# Recognition of an Hcp protein by a nanobody

The target was Hcp from a Candidatus Rokubacteria bacterium, a member of the protein family that forms the tube of the type VI secretion system.

Target sequence: MAESIWIKVDGCKGEATDSKHTDEIDVDTWHWGLAAPIDPAGTGLSAGETTASALTVSKTFDMASPNLILFCASQKPLGKVVLTQRKRGDSPIENVKITMENAVVASVQDSGSGDGVPVTESVAFAFTGVSIEYTPQKDDGTAGAAVTAGWDFAKNQKK

Starting nanobody (VHH) sequence: QVQLVESGGGSVQAGGSLRLSCAASGYTRLILLMAWFRQAPGKGDERVAVIITLSGDTNYADSVKGRFTISQDNAKNTVYLQMNSLKPEDTALYYCASFYFTPSLQHERNWGQGTQVTVSS

Predicted starting complex, target first:
């Protein structure tokens, strides 16, 4: 694997040991999507009907898991939840940062077995706003200028 | 899909007060925020007030700040708009919107049909 992924949830200590992400939650994969359905037979766009999925992460069950379960069951408002992905290499940079606003744990699903495979966990976050920052890596290994976009569903406007 | 029904509109003299209600019904898993919008004659839509349902945090348009208050009764999936010190320029169709999360792990938004508020001088 060329990358490392963490998610930071305030009040929810994970097991990450990275010096920049100490006690954050180690993440294996993440998934998020945004769609603007377009009527193929029509002449226009449904510009006000953009849909966004939850941001879903997969991880190994860890010390954060009981708290994430409690947060889901209690519908605890989390404020900001931050996912960071770092590209591995000689001069690693954090290429992707996704910040969720007014977040809540919307689902937690765990799967365990007795065959020595670690317990796996899927966590879905709902939110009212999202911003995504991408930082390209230049040929000399340093960070290029970040590109940022976001949407604030509370205000129905870009961030 | 969430159904939203507004009530409480009517006619009032300038300086008066009205309280609007927006009741959410139908299938919902988690309502993340509720908002009030208004559409005045010859003008576009204006977002008047927002409440983040889980935290209770609120936000208001500058034009109504200090005069309007959004509040909620989460047990009934209902939000209210208390409108005080009404002015003729507050005359509009008032409607609510919900932003909610579905069992299919999607965020969706829906709108009510609205309730008319008329403020005479």
């Amino acid at each position: 694997m060329a990358e490392s992924i963490w998610i930071k949830v305030d009040g929810c200590k994970g097991e990450a040991t990275d010096s920049k992400h100490t006690d954050e939650i180690d993440v294996d994969t993440w998934h998020w999507g945004l769609a603007a359905p377009i009527d193929p037979a029509g002449t226009g766009l449904s510009a006000g009907e953009t849909t966004a999925s939850a941001l879903t992460v997969s991880k190994t069950f860890d010390m954060a898991s009981p708290n994430l379960i409690l947060f889901c069951a209690s519908q605890k408002p989390l404020g900001k939840v931050v996912l960071t992905q770092r590209k591995r290499g000689d001069s690693p940079i954090e290429n992707v940062k996704i910040t969720m606003e007014n977040a809540v744990v919307a689902s937690v699903q765990d799967s365990g077995s007795g065959d020595g495979v670690p317990v796996t966990e899927s966590v879905a976050f709902a939110f009212t706003g999202v911003s995504i920052e991408y930082t390209p890596q230049k040929d000399d290994g340093t960070a290029g200028a970040a590109v940022t976009a976001g949407w604030d569903f509370a205000k129905n406007q870009k961030k | 899909q969430v159904q939203l029904v507004e009530s409480g509109g009517g006619s009032v003299q300038a300086g008066g007060s009205l309280r609007l209600s927006c009741a959410a019904s139908g299938y919902t898993r988690l309502i993340l925020l509720m908002a009030w919008f208004r559409q005045a004659p010859g003008k576009g839509d204006e977002r008047v007030a927002v409440i983040i349902t889980l935290s209770g945090d609120t936000n208001y348009a500058d034009s109504v700040k200090g005069r309007f208050t959004i509040s909620q009764d989460n047990a009934k999936n209902t939000v209210y708009l208390q409108m005080n010190s009404l002015k003729p320029e507050d005359t509009a169709l008032y409607y609510c919107a919900s932003f909610y999360f579905t069992p299919s792990l999607q965020h969706e938004r829906n709108w009510g049909q609205g309730t008319q508020v008329t403020v005479s001088s």

The site lay largely on β-strands and their adjoining loops. Small target residues, including A52, A54, V104, A106 and A126, formed much of its surface, with P77, N102, T128 and the stretch from F153 to N156 also taking part. Residues are numbered sequentially along each chain, without an antibody numbering scheme.

All structures and binding outcomes here came from computation, not from experiment. Each variant was made from the running best, initially the starting nanobody, and compared with it. Edits always refer to the nanobody.

## 1. L32E, N59W and F101T

L32 in CDR1 rested on target A126, and F101 in CDR3 covered target A54, A106 and A126. N59 in CDR2 had no consistent partner. With all three replaced, predicted binding was far weaker, and no reliable pose emerged. Placing a carboxylate and a hydroxyl against alanines may have cost hydration without supplying hydrogen-bond partners, although the edits could not be separated.

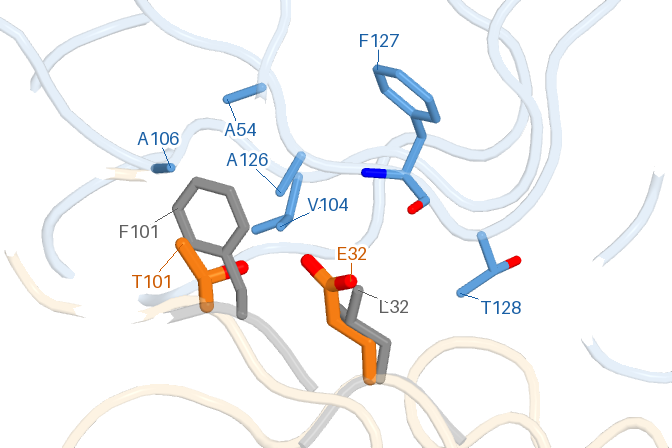
L32E and F101T near target A54, A106 and A126, with old side chains in gray, new ones in orange and target residues in blue. Only one of the repeated predictions is pictured each time, with dashes for its possible hydrogen bonds; the description keeps to bonds found in a majority of the models.

## 2. L30V and L33P

Both leucines belonged to CDR1, where L30 touched target V104 and L33 touched target T128 and A154. The modelled interaction became much weaker, leaving the nanobody's placement uncertain. Valine shortens the side chain, while proline removes a backbone NH and restricts the chain's shape. Either could have disturbed the way the loop met the target.

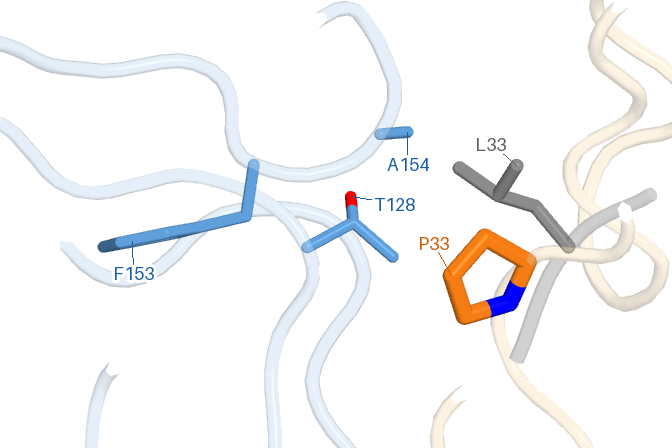
L33P beside target T128, F153 and A154.

## 3. L32H, I52H and S55Y

L32 lay against target A126, and I52 in CDR2 against target N102, while nearby S55 made no lasting contact. These edits were predicted to impair binding severely, and the complex could not be modelled with confidence. Polar rings may have been poor substitutes for the two aliphatic side chains, though the added tyrosine could also have contributed.

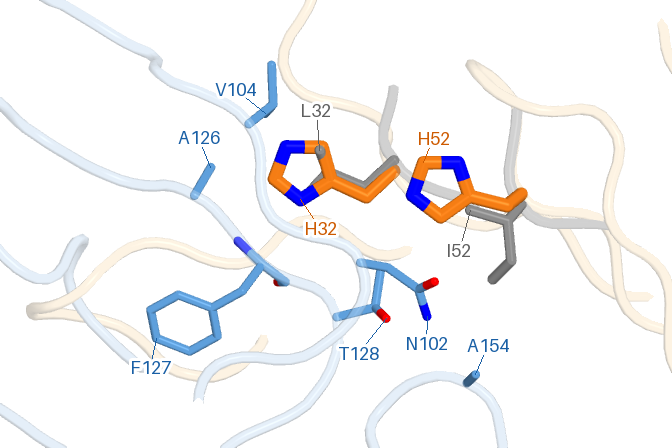
L32H and I52H, overlaid on the running best's pose, near target N102 and A126.

## 4. L32Q, L54S and S55D

This variant altered L32, the partner of target A126, and L54 in CDR2, which sat against target P77 and V104. It also put a charge at the uninvolved S55. Predicted binding was much weaker, with no dependable pose. The loss of nonpolar surface from two contacting leucines was a plausible cause.

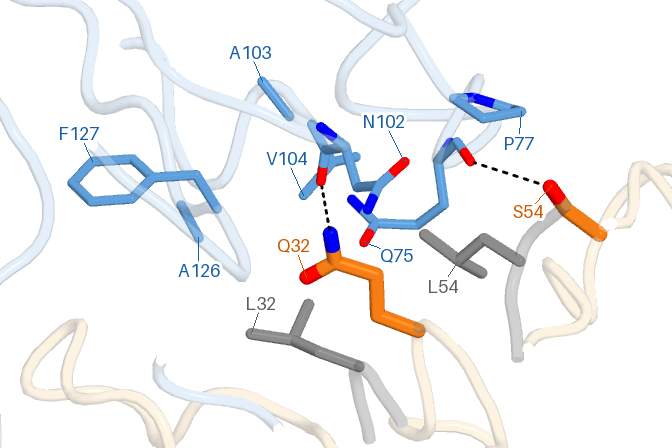
L32Q and L54S near target P77, V104 and A126.

## 5. L54Y and F99T

L54 met target P77 and V104, and F99 in CDR3 met target T128 and F153. The pair of edits made the modelled interaction far weaker, and the binding geometry was unresolved. Threonine probably could not fill the space left by the phenyl ring, while a rigid tyrosine may have fitted badly at position 54.

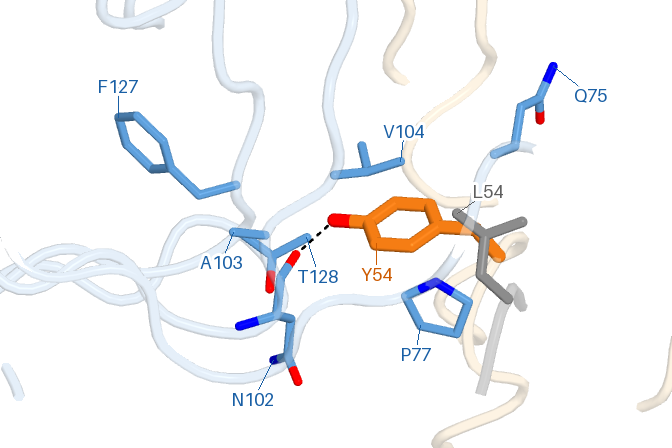
L54Y near target Q75, P77 and V104.

## 6. F99S

Here only the nanobody's F99 was replaced, removing the ring that lay against target T128 and F153. Predicted binding was weaker. S99 kept no consistent contact with the target, which suggested that this position needed a large nonpolar group to reach the target's phenylalanine.

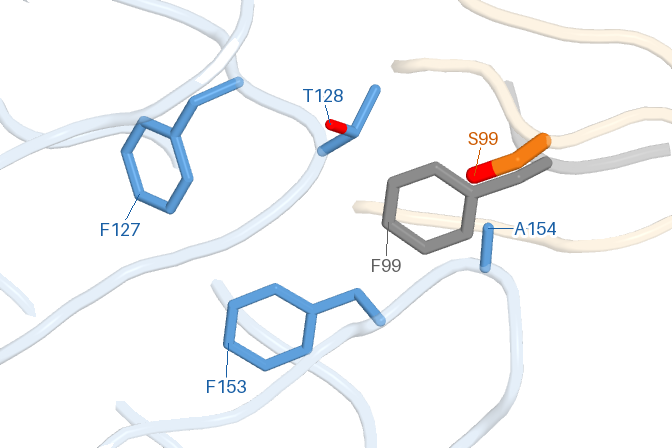
F99S near target T128 and F153.

## 7. F99S and F101W

The same serine, replacing the contact with target T128 and F153, was combined with an enlargement of F101, which covered target A54, A106 and A126. The combination was predicted to impair binding greatly and gave no trustworthy pose. Because the loss exceeded that from F99S alone, the tryptophan probably added a penalty, perhaps by crowding the alanine surface.

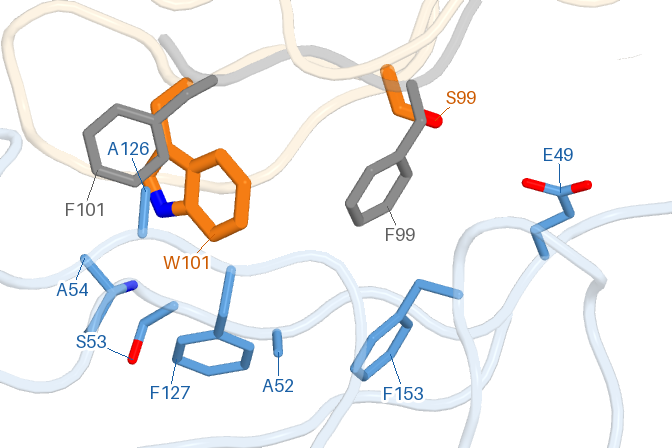
F101W and F99S near target A54, A126 and F153.

## 8. H107F

H107 in CDR3 formed a backbone-to-backbone hydrogen bond with target A52. Its side chain also bonded to the backbone of target A52, S53 and F127, and it lay against A126 and F127. The modelled interaction got weaker with phenylalanine.

F107 kept the main-chain bond and touched target A52, S53, A54 and A126, while the nanobody's L105 gained contact with target A124. The side-chain bonds and the F127 contact disappeared. A larger rigid ring apparently did not fit well enough to repay those losses.

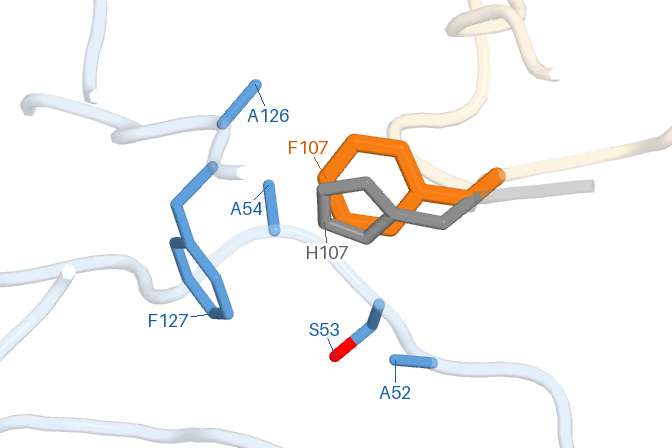
H107F among target A52, S53, A54, A126 and F127.

## 9. S55G, F99A and L105V

S55 had no regular partner, F99 touched target T128 and F153, and L105 in CDR3 bonded through its backbone to that of target A54. Predicted binding became far weaker, and no convincing placement was found. Truncating F99 probably contributed, as it had with serine. Valine retains the bonding backbone atoms, but its β-branch might have altered the loop.

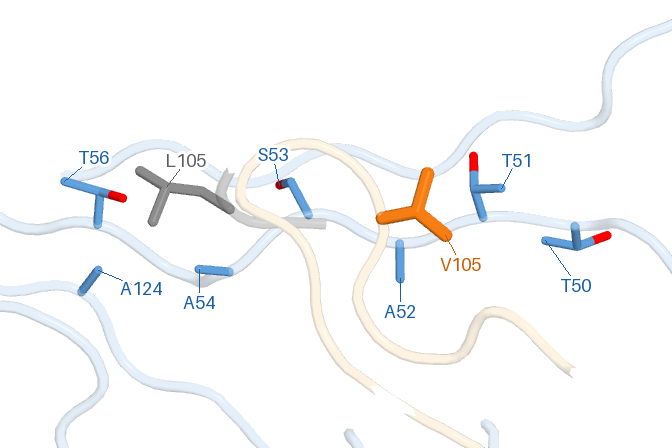
L105V, overlaid on the running best's pose, near target S53, A54 and A124.

## 10. N59W

The nanobody's N59, which lacked a stable target contact, was now changed by itself. Predicted binding stayed about the same, and the edit was not kept.

W59 rested on target K155. Elsewhere, nanobody R47 gained a salt bridge to target E49, L105 touched target A124, and R109 bonded to the backbone of target F153. The contacts did not explain why no benefit followed. The result did point to L32E, F101T or both as the likelier source of the loss in variant 1.

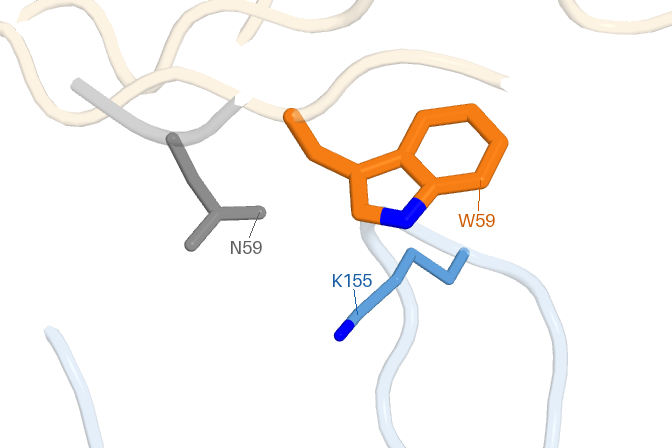
N59W beside target K155.

## 11. F99I, L105T and Q106T

All three edits fell in CDR3. F99 contacted target T128 and F153, L105 paired with the backbone of target A54, and Q106 lay on target S53. The modelled interaction weakened sharply, with no pose that could be trusted. Isoleucine may have lacked the ring's reach, or the three β-branched residues may have reshaped the loop.

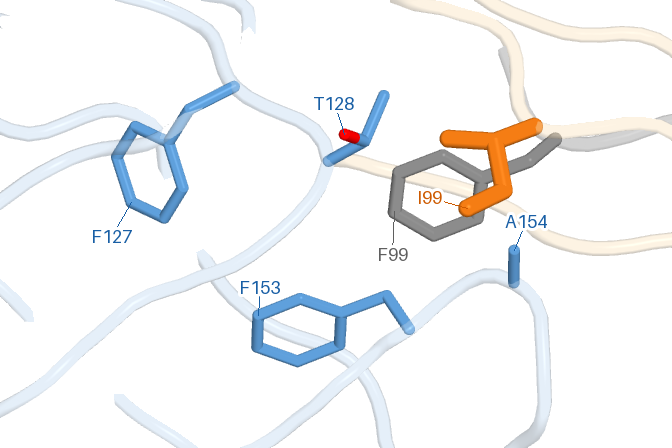
F99I near target T128 and F153.

## 12. F101V

This edit put a small aliphatic side chain in place of the nanobody ring covering target A54, A106 and A126. It was predicted to improve binding, and the variant became the running best.

V101 touched only target A126, but nanobody L32 gained contact with target F127, and L105 with target S107 and A124. Removing bulk may have let neighbouring residues settle against the strands, consistent with the tryptophan result. The similarly sized threonine had been tried only alongside other edits, so any cost of its hydroxyl remained uncertain.

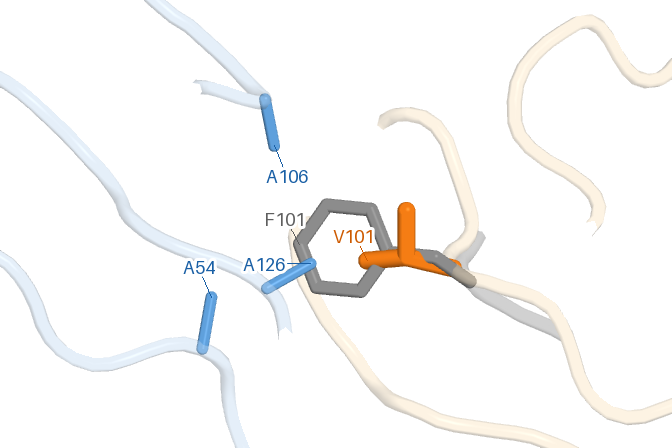
F101V near target A54, A106 and A126.

## 13. R29L and H107K

R29 in CDR1 had no persistent contact. H107 was hydrogen-bonded to the backbone of target A52, S53 and F127, and lay against A52, A126 and F127. Predicted binding was far weaker after these edits, and the pose was undetermined. Burying a lysine charge among uncharged residues may have been costly, though R29L could have shared responsibility.

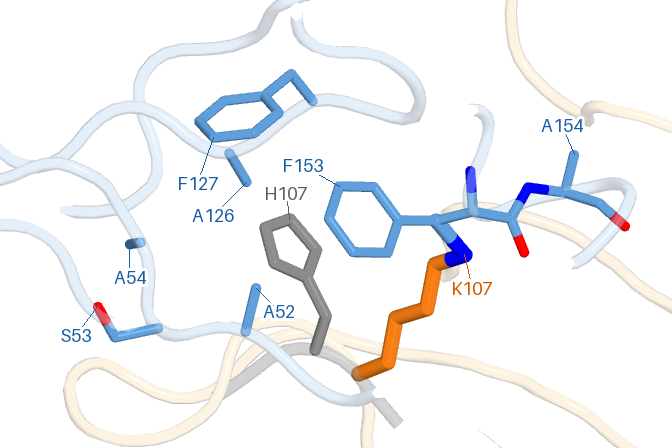
H107K near target A52, S53, A126 and F127.

## 14. L33F

L33 in CDR1, which rested on target T128 and A154, was enlarged to phenylalanine. The modelled interaction was essentially unchanged, so the running best stood.

F33 kept both partners and reached target F153. Meanwhile, nanobody F99 lost contact with target T128, and nanobody R47 no longer sat close to the like-charged target K155. The ring seemed to redistribute the packing without a net gain.

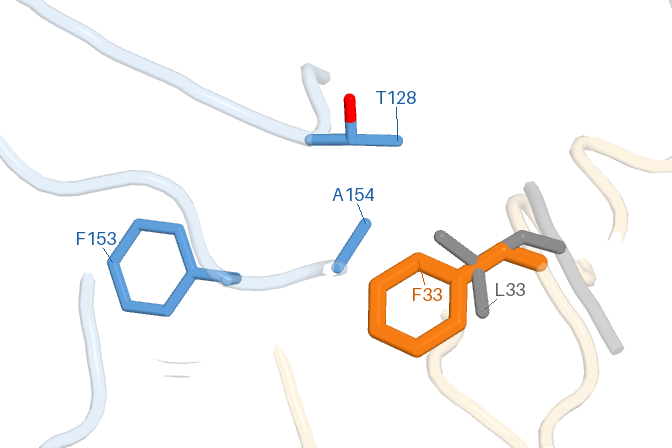
L33F against target T128, F153 and A154.

## 15. L33I, I52M and L54I

These edits preserved nonpolar character at L33, on target T128 and A154, at I52, on target N102, and at L54, on target P77 and V104. Together they were predicted to impair binding.

I33 kept its partners and I54 added target Q75, but M52 only grazed target N102, and nanobody L32 lost target A126. Side-chain shape probably mattered as well as hydrophobicity, although no single edit could be blamed.

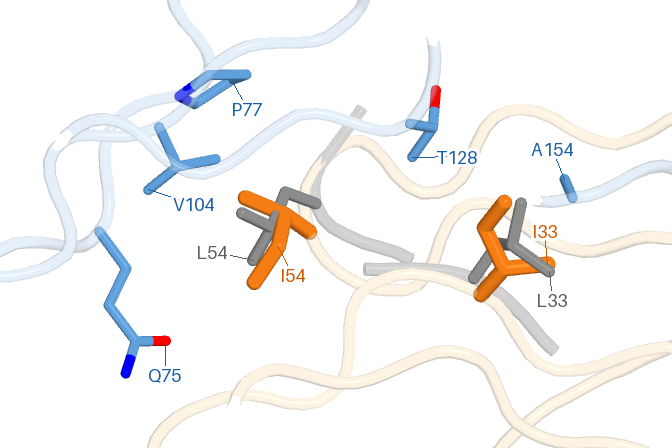
L54I and L33I near target Q75, P77, V104, T128 and A154.

## 16. L33F and L54R

Phenylalanine again replaced L33, the partner of target T128 and A154, while arginine replaced L54 beside target P77 and V104. Predicted binding was stronger, and both edits joined F101V in the running best.

F33 again reached target F153. R54 retained the leucine's contacts and hydrogen-bonded to the backbone and side chain of target Q75. Nanobody V50, N59 and V101 gained contacts with target A154, K155 and A106, respectively, while L30 lost target Q75 and L32 lost target T128. R47 was again clear of target K155.

Since L33F alone had made little difference, the gain probably depended on arginine, with or without help from F33. Its long stem could pack like leucine while its tip reached polar partners.

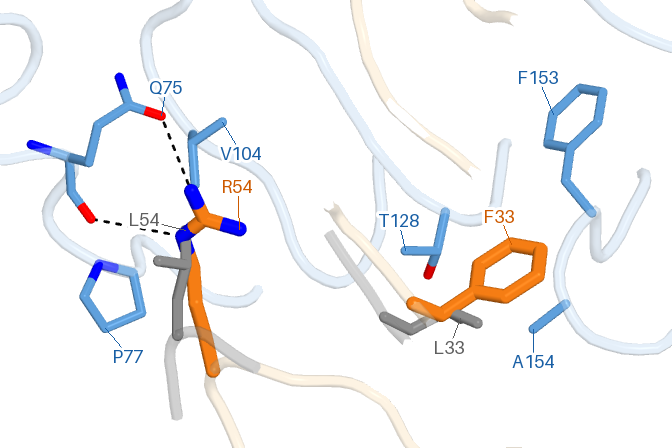
L54R and L33F near target Q75, P77, V104, T128, F153 and A154.

## 17. R54Q, H107M and R109F

R54 bonded to target Q75 and lay on P77 and V104. H107 bonded to the backbone of target A52, S53 and F127. R109 in CDR3 formed a salt bridge with target E49 and bonded to the backbone of target T50 and F153. The modelled interaction got stronger, and all three edits were kept.

Q54 stayed on target P77, touched N102, and bonded to the backbone of G79, N102 and A103. M107 gave up the histidine's side-chain bonds but kept the main-chain bond to target A52 and fitted against A52, S53, A126 and F127. Unlike phenylalanine, it preserved the F127 contact, perhaps through flexibility, and unlike lysine it carried no charge. F109 lay on target E49 and T51. New packing and the glutamine's bonds may have outweighed the lost polar interactions, but the individual contributions were unknown.

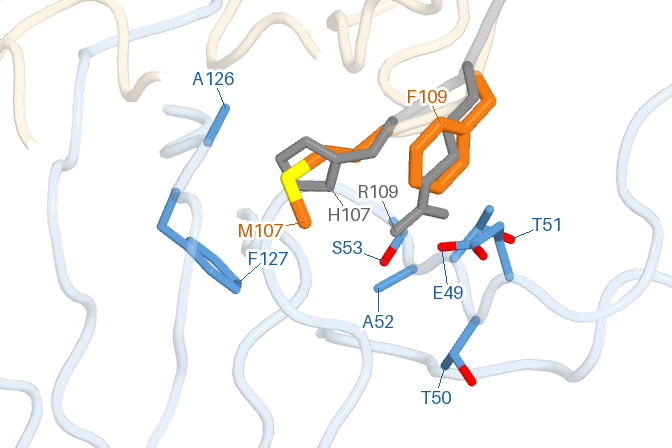
H107M and R109F near target E49, T51, A52, S53, A126 and F127.

## The resulting design

Variant 17 was the best overall, differing from the start by L33F, L54Q, F101V, H107M and R109F. Its predicted binding was far stronger than the starting nanobody's, and its interface was modelled with confidence.

Final sequence: QVQLVESGGGSVQAGGSLRLSCAASGYTRLILFMAWFRQAPGKGDERVAVIITQSGDTNYADSVKGRFTISQDNAKNTVYLQMNSLKPEDTALYYCASFYVTPSLQMEFNWGQGTQVTVSS

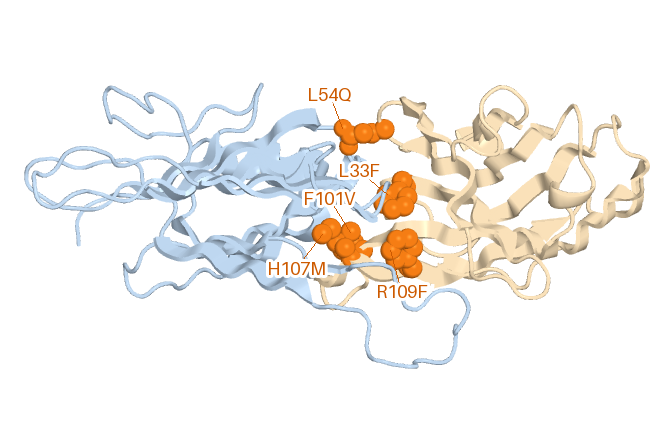
The final complex, with the target in pale blue, the nanobody in pale orange and side chains that differ from the start as orange spheres.

## What the target wanted from a binder

The predictions favored a CDR3 that paired with the target's backbone, through nanobody positions 105 and 107 bonding to target A54 and A52. Around this pairing, they favored phenylalanine at 99 against target F153, a small nonpolar valine at 101 over target A106 and A126, and leucine at 32 on target A126. Leucine or phenylalanine served at 33, beside target T128 and A154, and isoleucine remained at 52, beside target N102.

At nanobody position 54, the favored designs carried a long, flexible side chain with a polar tip, able to lie on target P77 and form hydrogen bonds nearby. Methionine at 107 and phenylalanine at 109 were favored as part of the combination with Q54. The nanobody's framework also took part, with R47 forming a salt bridge to target E49 and F37 and W111 lying against the same glutamate.

The clearest edits to avoid were serine at 99 and phenylalanine at 107, each predicted to weaken binding by itself. Evidence from combined edits also argued against polar residues at 32, proline at 33, tryptophan at 101 and lysine at 107. Overall, the predictions favored side chains sized to this alanine-rich surface over added bulk.